Designing a small helical binder for bacterial GrpE

GrpE is a bacterial co-chaperone that helps DnaK release ADP. The site studied here is a long, mostly hydrophobic face of its helices and adjoining strands, bordered by charged side chains. The binder is a 63-residue miniprotein that lays two helices along it.

Target sequence: MTDQTPQDLPNTLPADAAAAADTQAPVADQALAAAELKVAELQDALLRAKAETENMRRRAAEDVLKAGKFGAEKFANAMVPVKDSLEAALADHSSDVATLRSGVELTLKQLQQAFSGAGIEETDPLGEKFDPHRHQAISQIEAPGEPNHVVQVLQKGYLLHERVLRPALVIVSRAAS

Starting binder: SAEEVLAIIAEFRDSIDAAYDKSQERLAAADDDDSEREAFELFLKRMIELTDEFKERTDAALS

Computed backbone of the complex, before any changes:
């Protein structure tokens, strides 16, 4: 093995063929192993990201629930003067319509304050662009002006904070044809 | 008339009491936070309905 001696410790012919094959074979095996490690890394990252997303969603739901329970206590407290006003009106045997009108007006004002304090917002979207998240259109009519706008409010809507309790019931415009 | 208004007031009071009682039944049956939230939201929806009816009926009786 004359080729073996000078370059054989560096070049050995039977080992050269095996060494050359080993060199090229390990390159392909290394690429596969690297790809498999990358897949495992991405799968672990995906699982962690999913877990983090689930934890954030759960915490957000808990925060919304706590705000809702605070609003419930606030509403219950605000209803006490409403009930007091109703009982006072019923206990008064006066036939004076003006006194009853004032009592009804006070009661309605107290109810509005109770709803507002609980985080309820009324929507009365006359003239606004139709919003399918907050409005329910029951029909369209030809109307002057821009299409897809609320031209009549049949029933007001209500939000609790950002959540729709009841959409506004509306009639929307369409383009004259 | 005053008689109509007093009847409307009495019916409204009774309806509030009934809506509250129903809400308490739902809360007692609730076994998670979503059921408790739903019970409160149903109560608010009912109270809005009752308040709208009360306003409409008293406006008519007082006009």
């Amino acid at each position: 093995m004359t080729d073996q001696t000078p370059q054989d410790l560096p070049n050995t012919l039977p080992a050269d063929a095996a060494a050359a094959a080993d060199t090229q074979a390990p390159v392909a095996d290394q690429a596969l192993a690297a790809a498999e490690l990358k897949v495992a890394e991405l799968q672990d990252a995906l699982l962690r990201a999913k877990a983090e997303t689930e934890n954030m969603r759960r915490r957000a739901a808990e925060d919304v629930l706590k705000a809702g329970k605070f609003g419930a206590e606030k509403f219950a407290n605000a209803m006490v003067p409403v009930k007091d006003s109703l009982e006072a009106a019923l206990a008064d045997h006066s036939s004076d319509v003006a006194t009853l009108r004032s009592g009804v007006e006070l009661t309605l004002k107290q109810l509005q304050q109770a709803f507002s304090g609980a985080g309820i917002e009324e929507t009365d979207p006359l003239g606004e662009k139709f919003d399918p998240h907050r409005h329910q259109a029951i029909s369209q009519i030809e109307a002057p002006g821009e299409p897809n706008h609320v031209v009549q409010v049949l029933q007001k809507g209500y939000l609790l904070h950002e959540r729709v309790l009841r959409p506004a019931l509306v009639i929307v415009s369409r383009a004259a044809s | 008339s005053a008689e109509e208004v007093l009847a409307i007031i009495a019916e409204f009071r009774d309806s509030i009491d009934a809506a509250y009682d129903k809400s308490q039944e739902r809360l007692a049956a609730a076994d998670d936070d979503d059921s408790e939230r739903e019970a409160f939201e149903l109560f608010l929806k009912r109270m809005i309905e009752l308040t709208d009816e009360f306003k409409e009926r008293t406006d008519a009786a007082l006009s």

All structures and binding effects here are computed, and only experiments could confirm them. Each variant is made from, and compared with, the best design so far, called the parent sequence. Swaps are always in the binder.

Imagine a variant that differs from the starting design by V5L, F12M and M47L. Val5 touches the target's Leu100, Phe12 its Leu86 and Leu111, and Met47 its Phe75, Met79 and Phe115. How would its computed affinity compare? It is predicted to be lower, so the parent sequence stays. Both new leucines keep the old partners, but Met12 misses Leu111, and the binder's Leu62 loses a backbone hydrogen bond to the target's Arg101. Losing the aromatic ring may loosen the fit, though any of the swaps could be responsible.

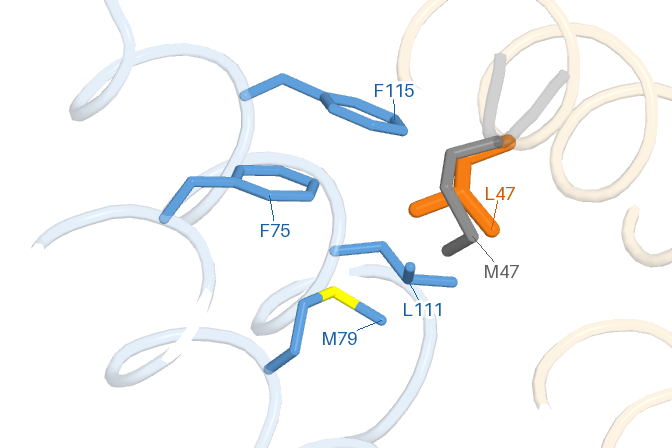
M47L beside the target's Phe75, Met79 and Phe115, with the old side chain gray, the new one orange and the target blue. In every panel, a dashed line is a polar contact in that particular model; the text goes by what most predictions agree on, which may be fewer bonds.

Is a variant with L6I, F12K and D33S predicted to bind more tightly? Leu6 rests on the target's Leu90 and Leu100, Phe12 on its Leu86 and Leu111, and Asp33 touches its Leu65 while forming a salt bridge with Lys69. No, it is predicted to bind far less tightly, and is dropped. Ile6 loses Leu90, Lys12 loses Leu111, and Ser33 loses the salt bridge. A charged lysine among leucines is a plausible culprit, but its effect is not isolated.

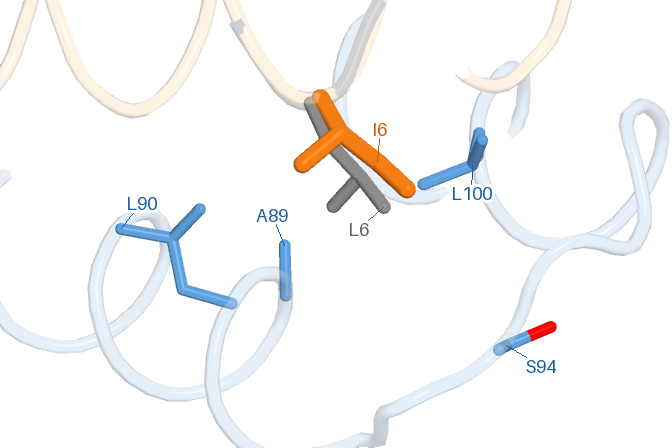
L6I near the target's Leu90 and Leu100.

Should we expect A60K to leave binding intact, or change it? Ala60, on the second helix, has no lasting contact with the target. Predicted binding stays about the same, and the swap is not kept. Lys60 finds no partner either, so its charge probably just meets water.

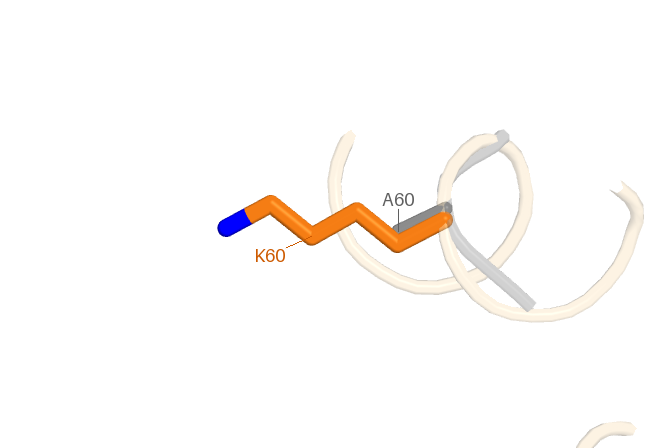
A60K, with no target residue close enough to draw.

Does A2W reduce the modelled affinity? Ala2, at the start of the first helix, only grazes the target's Ser95, Val97 and Leu100. Yes, predicted affinity falls sharply, and the swap is discarded. The binder no longer settles into a reliable position, so new contacts cannot be read. A broad, rigid ring may be hard to fit against this loop and the adjoining helix.

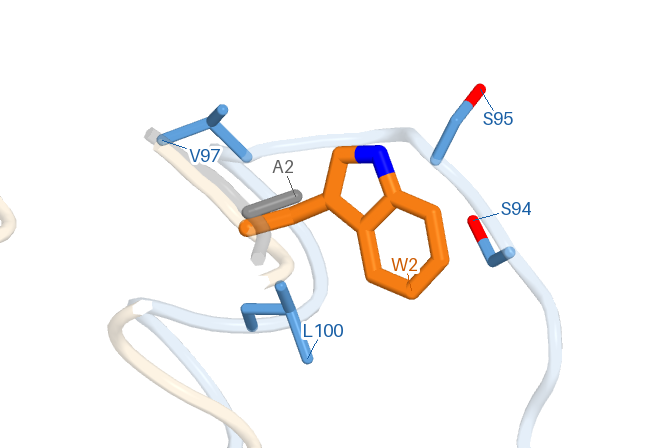
A2W near the target's Ser95, Val97 and Leu100.

Now picture A10I alone, at a first-helix alanine that lies against the target's Leu90. How would the computed affinity compare? It is predicted to be much lower, and the parent sequence stands. The model gives no trustworthy arrangement of the complex. Alanine probably lets the helices approach closely, whereas branched isoleucine could push them apart despite being more hydrophobic.

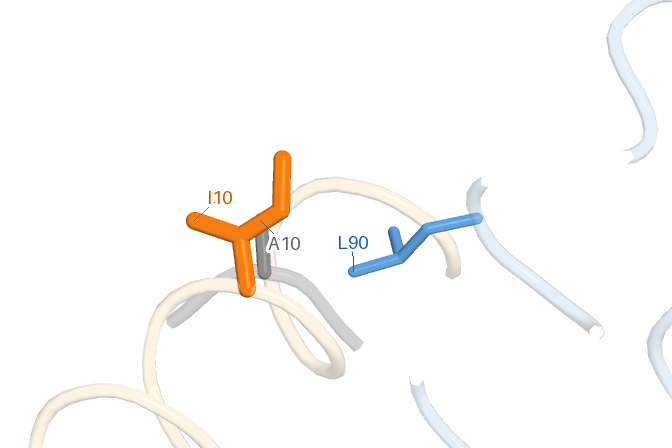
A10I beside the target's Leu90.

Is the D33Y variant predicted to bind more tightly? Asp33, early in the second helix, touches the target's Leu65 and pairs with its Lys69. Yes, tighter binding is predicted, and this becomes the parent sequence. Tyr33 gives up those contacts to lie against the target's Val64, while the binder's Ile48 gains the target's Ile120. Covering a nonpolar surface may be worth more here than an exposed salt bridge, for which water competes.

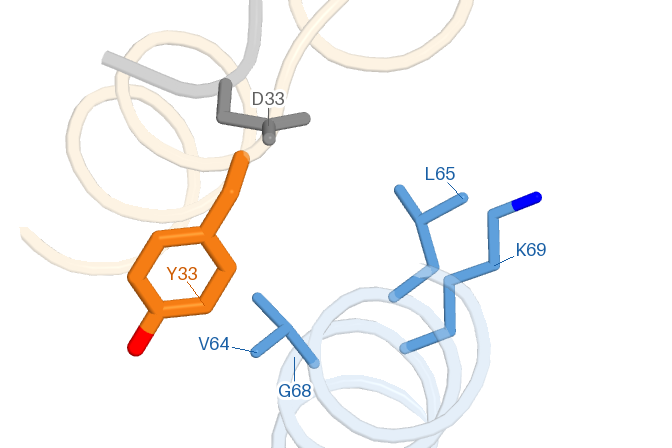
D33Y among the target's Val64, Leu65 and Lys69.

Is F43Y expected to leave binding intact, or change it? Phe43, in the second helix, leans on the target's Phe75. The predicted change is for the better, so Tyr43 joins Tyr33 in the parent sequence. The ring still meets Phe75, and the differences lie elsewhere. The binder's Tyr20, Leu27 and Glu36 now reach the target's Ala76, Lys69 and Gly68 respectively, while its Ile16 and Phe40 let go of the target's Met79 and Phe75. The hydroxyl has no evident partner on the target, but may subtly reseat the helices.

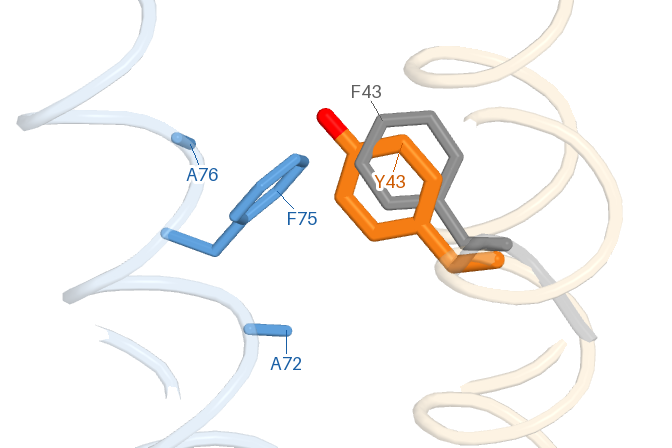
F43Y near the target's Ala72, Phe75 and Ala76.

Does E11D reduce the computed affinity? Glu11 sits on the first helix without any persistent target contact. No, predicted affinity is essentially unchanged, and Glu11 stays. Aspartate keeps the charge and also remains clear of the target, which probably explains the indifference.

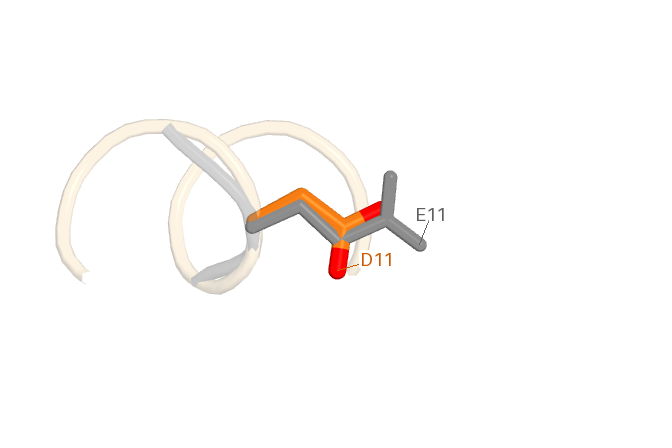
E11D, with no target residue within drawing range.

Imagine changing only R37E. In the parent sequence, Arg37 touches the target's Ala67 and sits near its Arg163, a like charge. How would the modelled affinity compare? It is predicted to be comparable, so the swap is not adopted. Glu37 does form a salt bridge with Arg163, but the binder's Glu36 and Phe40 lose touch with the target's Gly68 and Ala67. Better charge pairing may be offset by poorer packing.

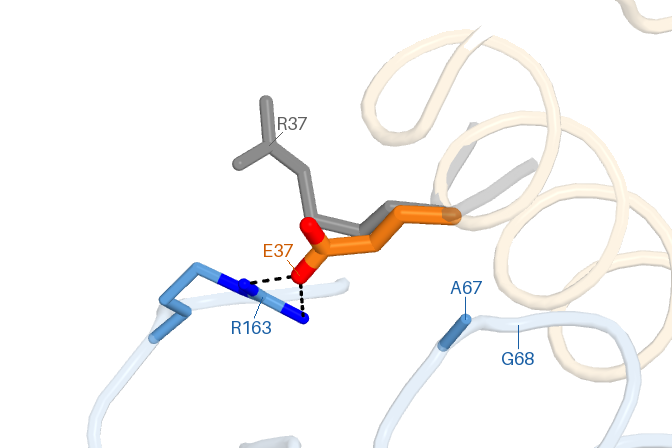
R37E near the target's Ala67, Gly68 and Arg163.

Is an A2R variant predicted to bind more tightly? Ala2 is still only brushing the target's Ser95, Val97 and Leu100. No, it is predicted to bind about as tightly, and the parent sequence is retained. Arg2 hydrogen-bonds to the backbone of the target's His93 and Ser95 and touches its Leu100. Flexibility may let arginine fit where tryptophan apparently cannot, while the cost of holding it still could cancel the benefit.

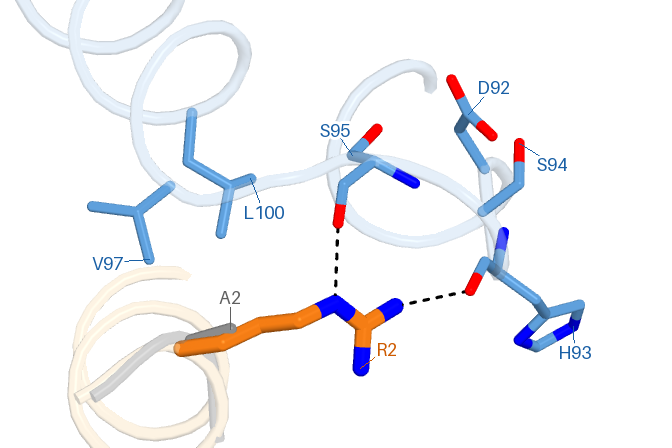
A2R beside the target's His93, Ser95 and Leu100.

Should we expect A2R, R37Y and D52E together to change binding? Ala2 skims the target around Ser95, Arg37 lies by its Ala67 and Arg163, and Asp52 forms a salt bridge with its Arg166. Yes, binding is predicted to improve, and all three swaps enter the parent sequence. Arg2 hydrogen-bonds to the target's backbone at Asp92, His93 and Ser95, Tyr37 covers its Gly68 and Leu160, and Glu52 keeps the bridge to Arg166. The binder's Tyr33 shifts onto the target's Leu65 and Lys66.

Since A2R alone makes little difference, the gain probably needs at least one of the other swaps. Tyr37 is an appealing candidate because it removes a repulsion and adds nonpolar contact, but it is not tested alone.

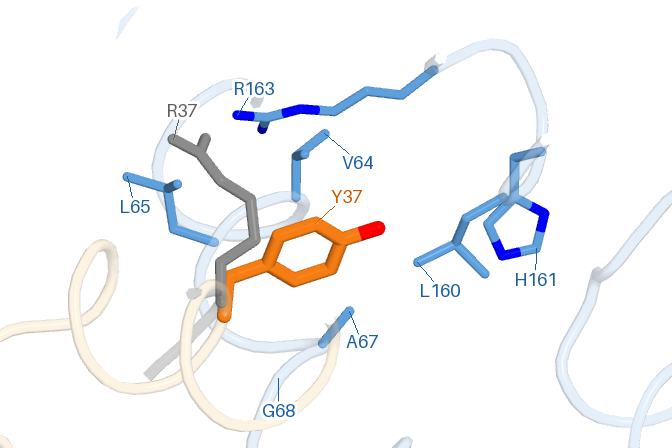
R37Y near the target's Gly68, Leu160 and Arg163.

Do R13F, D34M and M47Y together reduce the computed affinity? Arg13 pairs with the target's Glu87 and touches its Leu90, Asp34 meets its Leu65, and Met47 nestles among its Phe75, Met79 and Phe115. Yes, predicted affinity drops steeply, and none is kept. No dependable binding geometry emerges. Phenylalanine cannot form the salt bridge, and tyrosine may crowd the space that flexible methionine fills, but the blame cannot be divided.

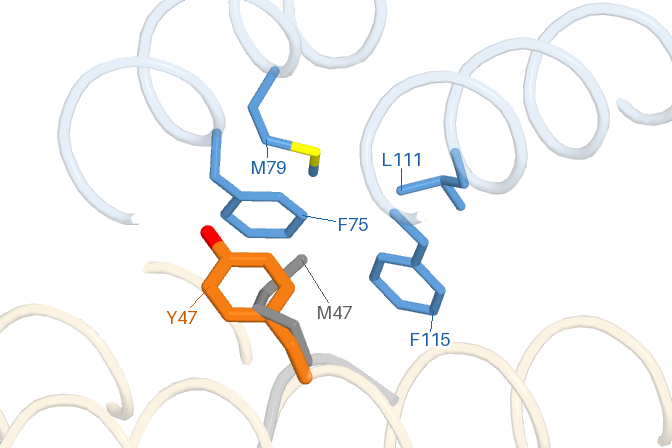
M47Y among the target's Phe75, Met79 and Phe115.

Consider a variant differing only by D34E, where Asp34 rests against the target's Leu65. How would its modelled affinity compare? The prediction is roughly unchanged, so Asp34 remains. Glu34 touches the same leucine, and the binder's Tyr37 now reaches it too. A slightly longer acid probably offers this hydrophobic neighbor little that is new.

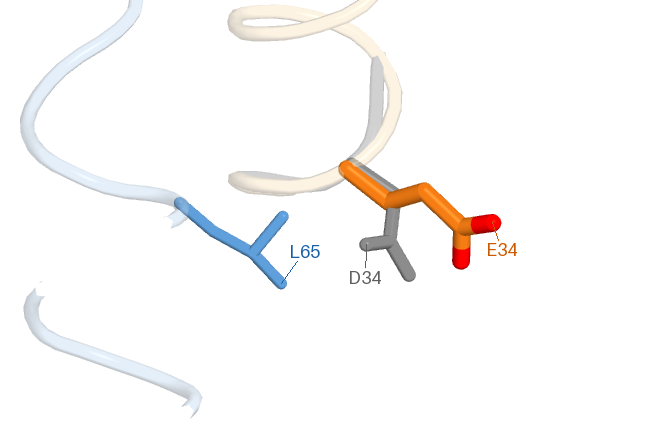
D34E beside the target's Leu65.

Is the F54Y variant predicted to bind more tightly? Phe54, late in the second helix, lies across the target's Val104 and Leu108. No, predicted binding is about equal, and the swap is set aside. Tyr54 keeps both partners, though the binder's Leu6 and Ile48 lose the target's Leu90 and Ile120. The ring seems to do the work, with no evident benefit from the hydroxyl.

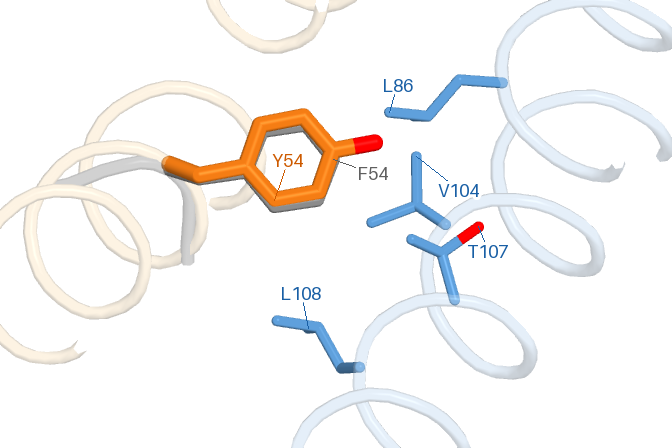
F54Y near the target's Val104 and Leu108.

Are R13L, Y43I and F54V expected to leave binding intact? Arg13 engages the target's Glu87 and Leu90, Tyr43 its Phe75, and Phe54 its Val104 and Leu108. No, a large change for the worse is predicted, and the parent sequence holds. The binder's placement becomes too uncertain to describe. Removing a polar partner for Glu87 while shrinking both aromatic side chains could leave gaps, and isoleucine and valine are also modest helix formers. No one swap can be singled out.

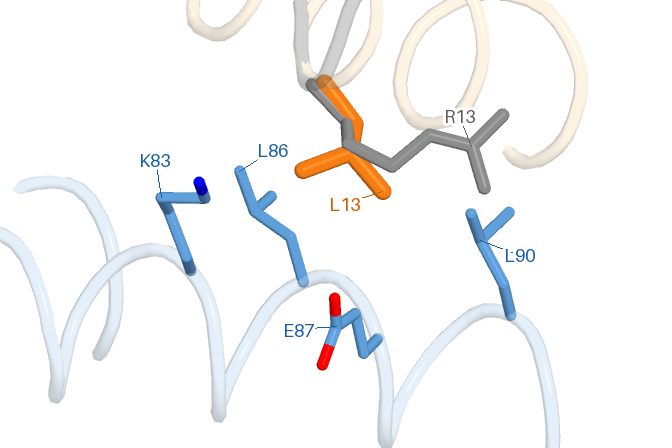
R13L near the target's Lys83, Glu87 and Leu90.

Do L6M, F12Y and F54W reduce the modelled affinity? Leu6 contacts the target's Leu90 and Leu100, Phe12 its Leu86 and Leu111, and Phe54 its Val104 and Leu108. No, predicted affinity stays much as it is, and the swaps are not carried forward. All those contacts survive, with Met6 adding the target's Ala89 and Trp54 its Leu86, Thr107 and Leu111. However, the binder's Ile16 loses the target's Met79 and Lys83, so gains in one place may be paid for in another.

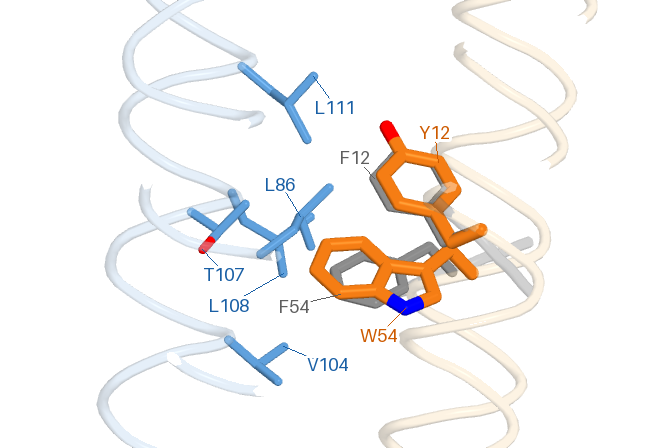
F54W and F12Y around the target's Leu86, Val104, Leu108 and Leu111.

Imagine R13Y on its own, replacing the arginine that pairs with the target's Glu87 and touches its Leu90. How would the computed affinity compare? It is predicted to be similar, so Arg13 stays. Tyr13 hydrogen-bonds to Glu87 and lies along the target's Lys83 and Leu86. The salt bridge therefore appears replaceable. Phenylalanine and leucine cannot make that hydrogen bond, which might contribute to their variants' poor showing, though both come with other swaps.

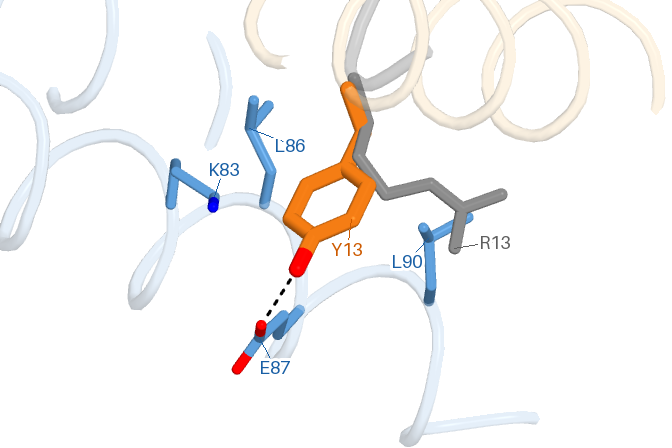
R13Y among the target's Lys83, Leu86 and Glu87.

The best design overall carries A2R, D33Y, R37Y, F43Y and D52E. It is predicted to bind far better than the starting design, with a confidently modelled interface.

Final binder: SREEVLAIIAEFRDSIDAAYDKSQERLAAADDYDSEYEAFELYLKRMIELTEEFKERTDAALS

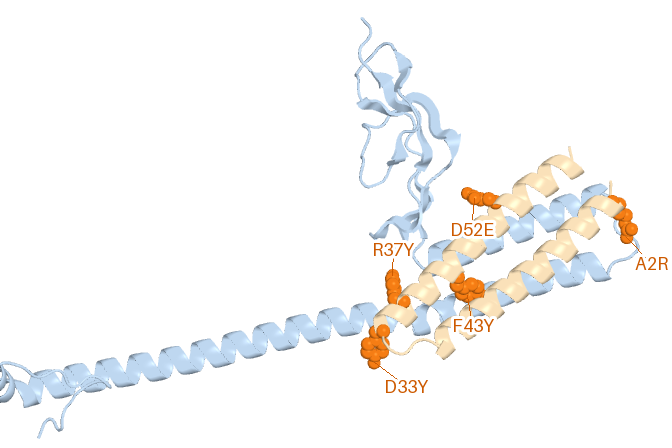
The final complex, with the target pale blue, the binder pale orange and side chains that differ from the start as orange spheres.

For this target, the predictions favor a continuous hydrophobic face. The binder's Leu6, Ile9 and Phe12 cover the target's surface around Leu86 and Leu90. Its Phe40, Leu44, Met47 and Ile48 fill the stretch around the target's Phe75, Phe115 and Leu160, and its Phe54 covers the target's Val104 and Leu108. Several of these are never varied, so their roles rest on the modelled structure alone. Aromatic rings appear to suit binder positions 12 and 54, and position 10 seems to need a small side chain.

The clearest predicted gains come from tyrosine at binder positions 33 and 43, with Tyr37 supported only in combination. Along the border, the models pair the binder's Asp17, Glu41 and Glu52 with the target's Lys83, Arg163 and Arg166, and accept either arginine or tyrosine at binder position 13 opposite the target's Glu87.

The predictions argue against tryptophan at binder position 2 and isoleucine at 10 and, less directly, against putting a charge into the hydrophobic face, shrinking its rings or replacing Met47. They give little reason to alter residues away from the target, or to count on a new salt bridge or hydrogen bond alone to improve predicted binding.